A glycine near the end of a helix, with no side chain to shield its backbone, marks this site on the bacterial large ribosomal subunit protein uL30. Every structure and outcome described here is a computed prediction, and none comes from an experiment.

The target sequence is: MTSVNPKSIKVTLVKSVNGQIQRHRATVRGLGLRRIRDTVTVADTPEIRGMIRSSIHLLKVEEQK

The starting minibinder, 87 residues long, is: PPLDPDRLLSDRELDRYAARVEAAAARVPDDEAGRMYRPFLAAFRAQRRLFRELRRSGKASPRELRSVRRTLSNLIAAMLDYLAENR

Co-folded model of the target and the binder:
């Protein structure tokens, strides 16, 4: 089960953060997403997946190939 | 060259700020303003590990490395902003 290759996921902002509570806005900003269509590569870890899950309604997640 | 609207931190800056945000973590209260701090720190640690692994592999494109560094920079910036606002 040990992975020797880094695992990552791609996350894209697909909806505006306007009208969202500060927690969701802060999460999106912390991921490095500022504008709709911004895409970032982030670690595929429970910590980062937790951040994504909290704001999943604003995000699109593309799994690592 | 592509435009970069965000300031990306250098490796030296990332190391320096990482030490600062780690040291401050014990003093951040579990209130509404501060409760994002520890999850952001945990995400920063995970992202930093990814960054190091991709650089060691030599297979990540410059674009991928910039994206990973962007998230590192923004996580640090968010934690530093919290610390500055809650002195």
């Amino acid at each position: 089960m040990t992975s020797v290759n880094p695992k990552s996921i791609k996350v894209t902002l697909v909806k505006s953060v306007n009208g969202q509570i500060q927690r969701h806005r802060a999460t999106v900003r912390g991921l490095g997403l500022r504008r709709i269509r911004d895409t970032v590569t982030v670690a595929d870890t429970p910590e980062i997946r937790g951040m994504i899950r909290s704001s999943i309604h604003l995000l699109k997640v593309e799994e690592q190939k | 060259p592509p435009l970069d609207p965000d300031r990306l931190l250098s490796d030296r800056e990332l190391d320096r700020y990482a030490a600062r945000v780690e040291a401050a973590a014990a003093r951040v209260p579990d209130d509404e303003a501060g409760r994002m701090y520890r999850p952001f720190l945990a995400a920063f640690r995970a992202q930093r590990r990814l960054f190091r692994e991709l650089r060691r592999s030599g297979k990540a494109s410059p674009r991928e490395l910039r994206s990973v560094r962007r998230t590192l920079s923004n996580l640090i910036a968010a934690m530093l902003d919290y610390l500055a606002e809650n002195r």

That glycine is target G30. The binder's third helix runs across it, while the second covers target A26, T27 and M51 with F40 and uses Q47 to hydrogen-bond to the backbone of target T41 and A43. Each variant is made from, and compared with, the current lead, initially this starting design.

The first variant changes A to P at position 26, away from the interface in the first helix, and L to F at position 50, where leucine touches target S8, V42 and A43. Basically, the pair leaves predicted binding where it was, and is not kept. The ring additionally reaches target P6 and T41, but binder D81 loses its salt bridge to target R29. Proline strains helices and may mask a benefit.

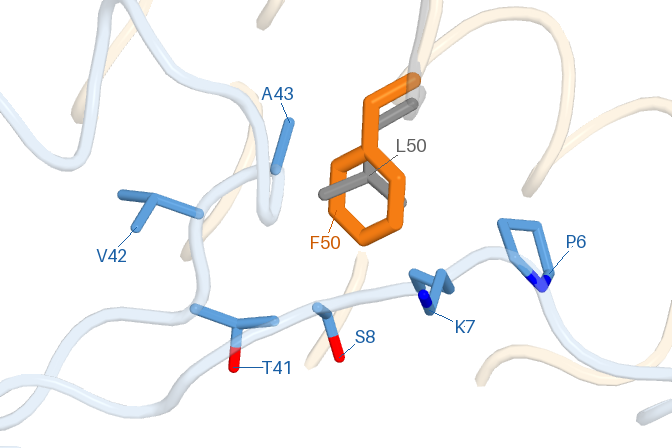
L to F at position 50 near target P6, S8 and V42, with the old side chain gray, the new one orange and target residues blue. Dashes in these pictures mark polar contacts in a single prediction; a bond that most other predictions lack is treated as absent in the text.

Next come E to A at position 53, which rests on target P6, and L to E at position 72, which has no lasting target contact. Within the binder, these changes hardly alter predicted affinity, so the current lead stands. Alanine still touches P6, suggesting that this contact needs no charge.

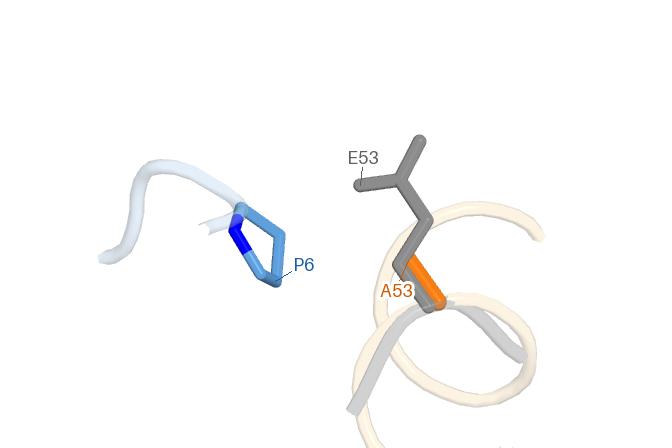
E to A at position 53, beside target P6.

In the third helix, L to H at position 75 replaces a contact with target G30, and D to I at position 81 replaces the partner of target R29. The computed consequence for complex formation is a large loss. No reliable bound arrangement emerges, so burying a polar histidine and removing a salt bridge both remain possible causes.

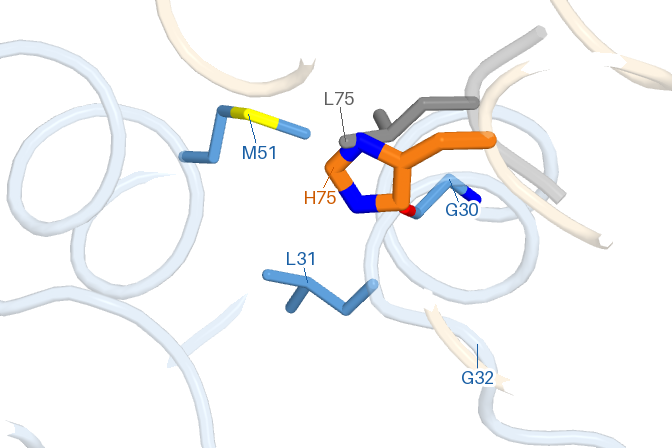
L to H at position 75, near target G30, L31 and M51.

S to Q at position 67 and T to Y at position 71 replace residues that hydrogen-bond to the backbone of target T41 and L31, respectively. What happens to predicted binding is that it falls sharply. The binder cannot be placed with confidence, perhaps because longer side chains do not fit where short hydroxyls meet backbone.

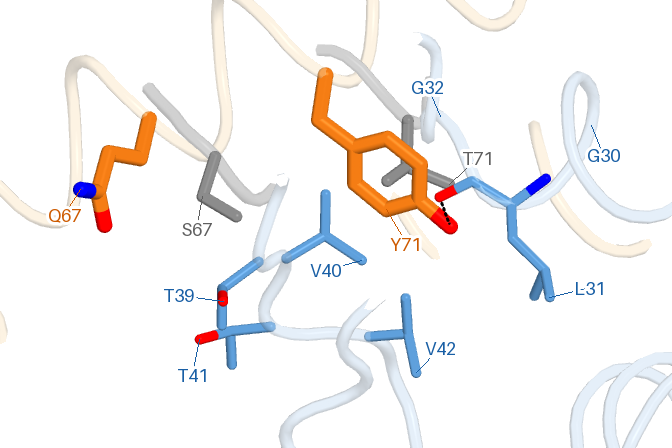
T to Y at position 71 and S to Q at position 67, near target L31, T41 and V42.

Another variant pairs A to W at position 43, which touches target I48, with S to L at position 67, the partner of target T41. Basically, this pushes modelled binding far downward. The complex is too uncertain to read, though tryptophan may crowd the interface and leucine's side chain cannot hydrogen-bond.

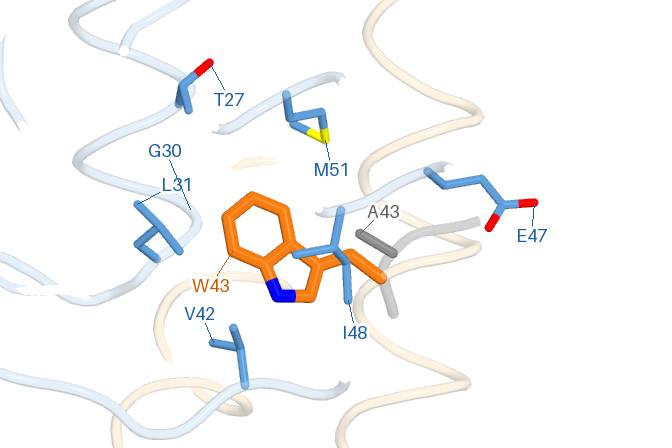
A to W at position 43, near target E47, I48 and M51.

L to A at position 54 and R to Q at position 70 shorten residues lying against target P6 and G32, respectively. These changes greatly decrease the binder's predicted affinity. Both contacts disappear, as does the bond from binder S67 to target T41, so either side chain may help seat its neighbors.

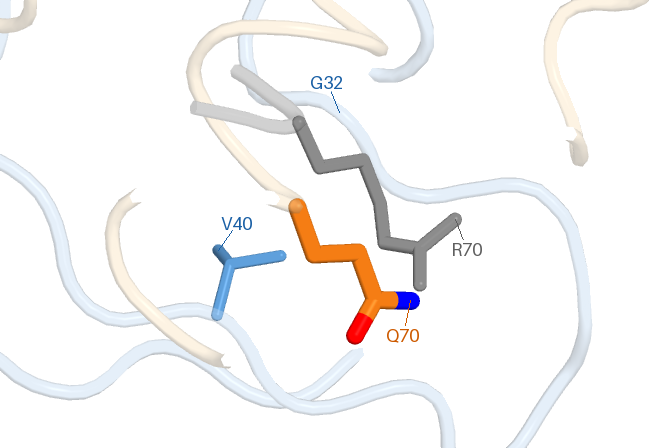
R to Q at position 70, near target G32 and V40.

L to A at position 54, beside target P6, now comes with S to T at position 67, beside target T41. For complex formation, the expected consequence is a large loss. No dependable placement is found. The shared alanine casts suspicion on position 54, but threonine's extra methyl could also interfere.

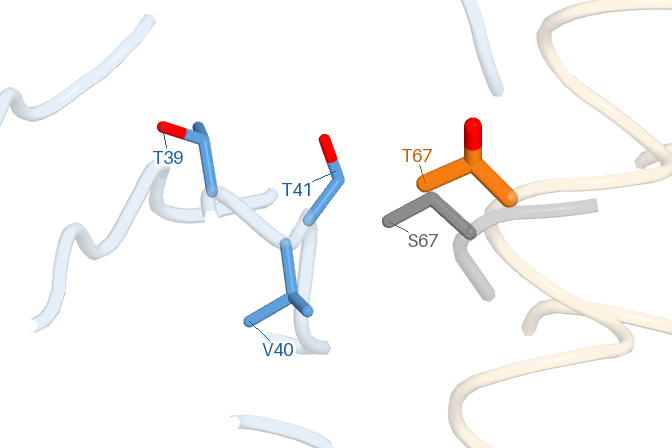
S to T at position 67, near target T39, V40 and T41.

L to F at position 50, over target S8, V42 and A43, is next paired with E to T at position 64, which has no stable contact. What happens to computed binding is that it goes up, making this the current lead. The ring again adds target P6 and T41, while binder T64 grazes T41. Broader packing is a plausible reason, but the earlier F50 variant was neutral, so neither mutation earns sole credit.

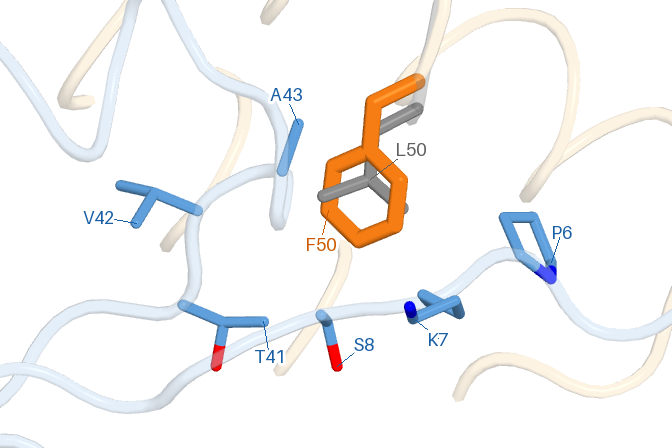
L to F at position 50, near target P6, S8, T41 and V42.

P to V at position 2, in a loop, and R to A at position 12, in the first helix, alter residues that make no sustained target contact. Within the binder, these changes increase predicted affinity, and both join the current lead. Neither new residue engages the target, so contacts do not explain the gain.

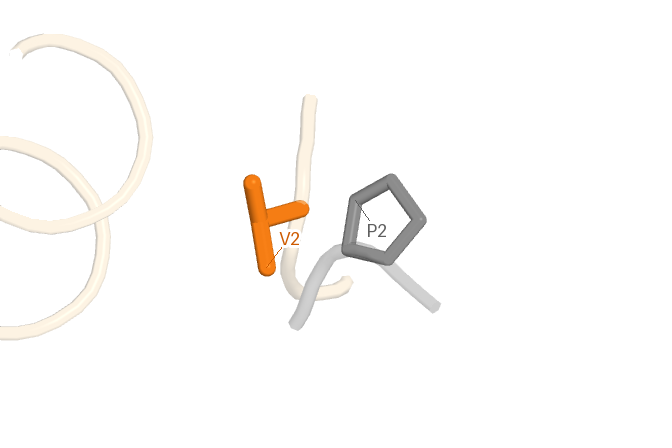
P to V at position 2, with no target residue close enough to draw.

K to E at position 59 affects a loop residue without a steady partner, while N to H at position 74 affects one lying on target G30 and G32. The predicted consequence for the complex is a large loss. Histidine touches the same glycines, leaving no evident explanation in the contacts.

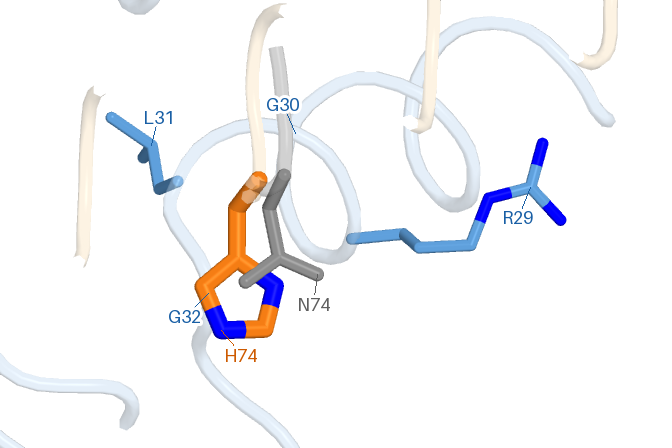
N to H at position 74, near target G30 and G32.

K to E at position 59 then appears with A to G at position 18, and neither original residue holds the target. What happens to modelled binding is that it stays put, as does the current lead. Binder R70 now sits near the like-charged target R34. Since E59 is tolerated here, H74 probably caused the previous loss, perhaps by fitting poorly against the glycines.

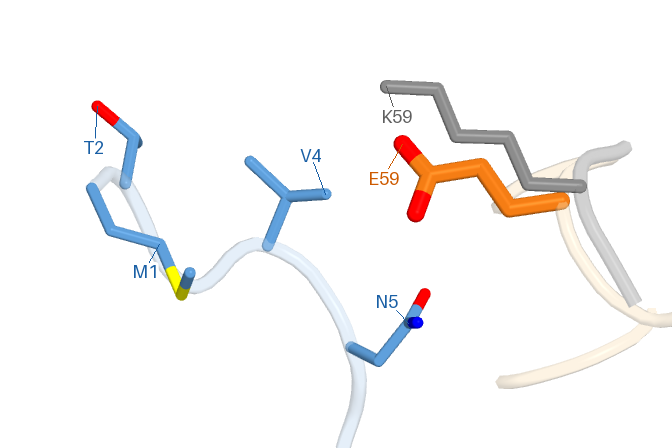
K to E at position 59, near target M1, T2, V4 and N5.

A to K at position 42 replaces a contact with target E47, and V to N at position 68 replaces a faint one with target T41. Basically, these push predicted binding steeply downward. Lysine only brushes E47, forming no salt bridge, and binder F50, S67 and N68 all lose contact with target T41. Nearby opposite charges need not pair, and either mutation may unsettle the fit.

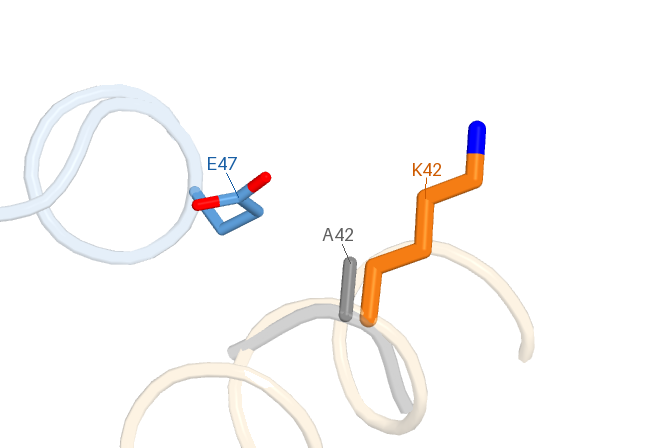
A to K at position 42, beside target E47.

P to Q at position 5 alters a loop residue grazing target R29 and R34, while T to H at position 71 alters the backbone partner of target L31. The changes strongly decrease the binder's computed affinity. Q5 has no regular contact, H71 bonds to target G30 instead, and binder N74 loses its packing there. The larger ring may displace its neighbors.

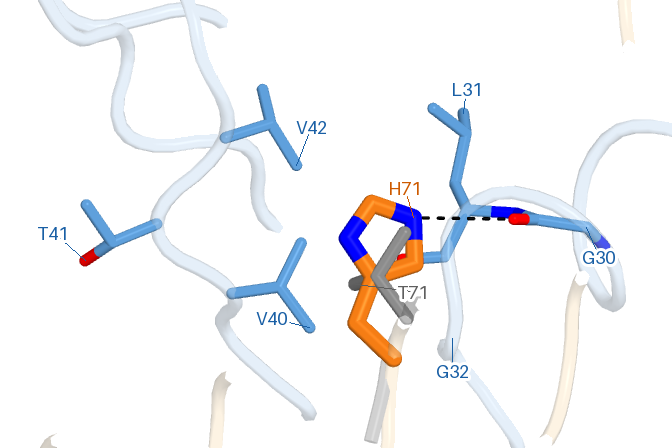
T to H at position 71, near target G30, L31 and V42.

In the second helix, P to G at position 39, which has no persistent contact, accompanies A to S at position 46, which rests on target T45. The predicted consequence for complex formation is a gain, and both enter the current lead. Serine keeps the packing and hydrogen-bonds to target T45 and E47. Its small hydroxyl seems suited to this polar patch, though removing a helical proline may also help.

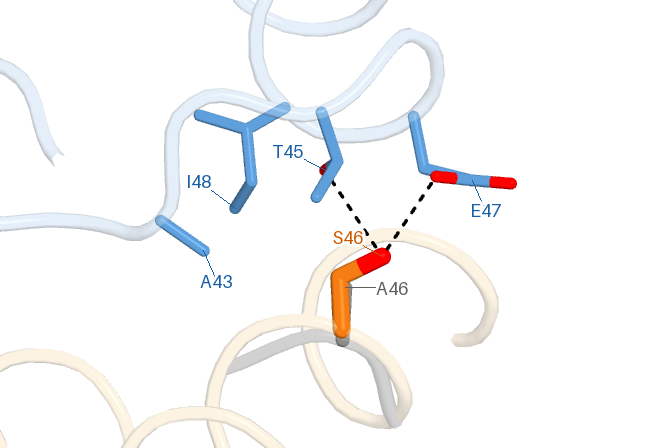
A to S at position 46, near target T45 and E47.

F to I at position 50 replaces the ring spanning target P6, S8 and T41 through A43, and L to I at position 75 reshapes a contact with target G30 and M51. What happens to expected binding is that it holds level, and the current lead stays. The binder shifts, with I50 touching target A43 and T45 and I75 retaining only a backbone bond to target G30. New contacts, including a backbone bond between binder K59 and target V4, may compensate.

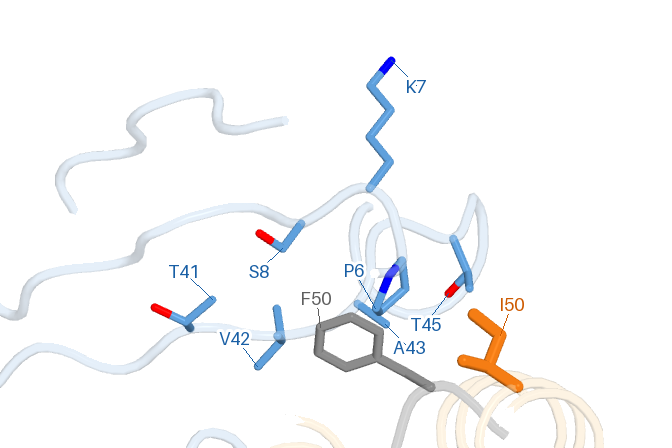
F to I at position 50, near target P6, A43 and T45.

T to A at position 71 and L to H at position 75 replace residues bonded to the backbone of target L31 and G30, respectively. Basically, this drives predicted binding far down. Alanine loses the bond and touches target V40, while histidine bonds to G30 but leaves target M51. Added contacts, including the salt bridge from binder D81 to target R29, apparently cannot make up the difference.

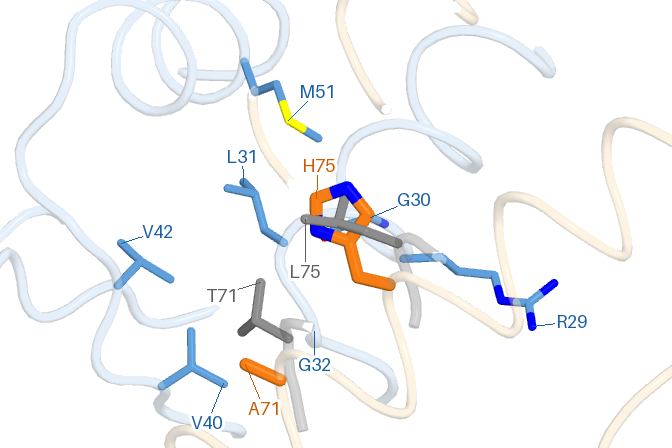
T to A at position 71 and L to H at position 75, near target G30, L31, V40 and M51.

R to H at position 49, which has no regular partner, accompanies F to I at position 50, the ring over target P6 and V42. Within the binder, these changes leave modelled affinity about the same, and neither is kept. The binder shifts again, with I50 on target A43 and T45, and binder Q47 loses its bond to target T41. Fresh packing on target R23 and E47 may offset this.

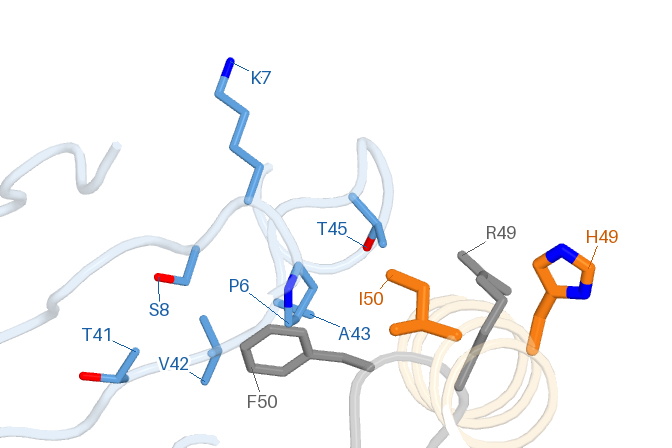
F to I at position 50 and R to H at position 49, near target P6, A43 and T45.

The best design overall carries P to V at position 2, R to A at position 12, P to G at position 39, A to S at position 46, L to F at position 50 and E to T at position 64. It is predicted to bind far better than the start, with a confidently modelled interface.

Its sequence is: PVLDPDRLLSDAELDRYAARVEAAAARVPDDEAGRMYRGFLAAFRSQRRFFRELRRSGKASPRTLRSVRRTLSNLIAAMLDYLAENR

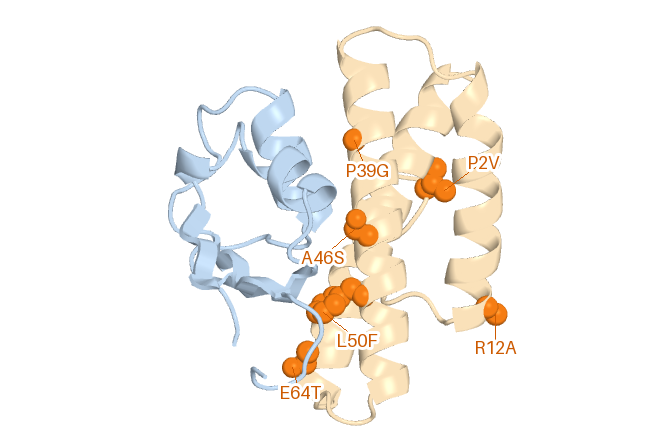
The final complex, with the target pale blue, the binder pale orange and side chains that differ from the start as orange spheres.

Against this target, the predictions favor polar side chains that meet exposed backbone: binder Q47 and S67 at target T41, and binder T71 at target L31. They favor hydrophobic packing nearby, with binder F40 and L75 on target M51, L54 on target P6, and phenylalanine at position 50, where isoleucine is also tolerated. A small hydroxyl at position 46 appears to suit target T45 and E47, and asparagine at position 74 suits the glycines. The salt bridge to target R29 seems dispensable.

The predictions disfavor variants with larger residues at binder positions 42, 43, 67, 71 or 74, alanine at 54 or 71, or histidine at 75. Because the mutations came in pairs, each of these single-position preferences remains an inference.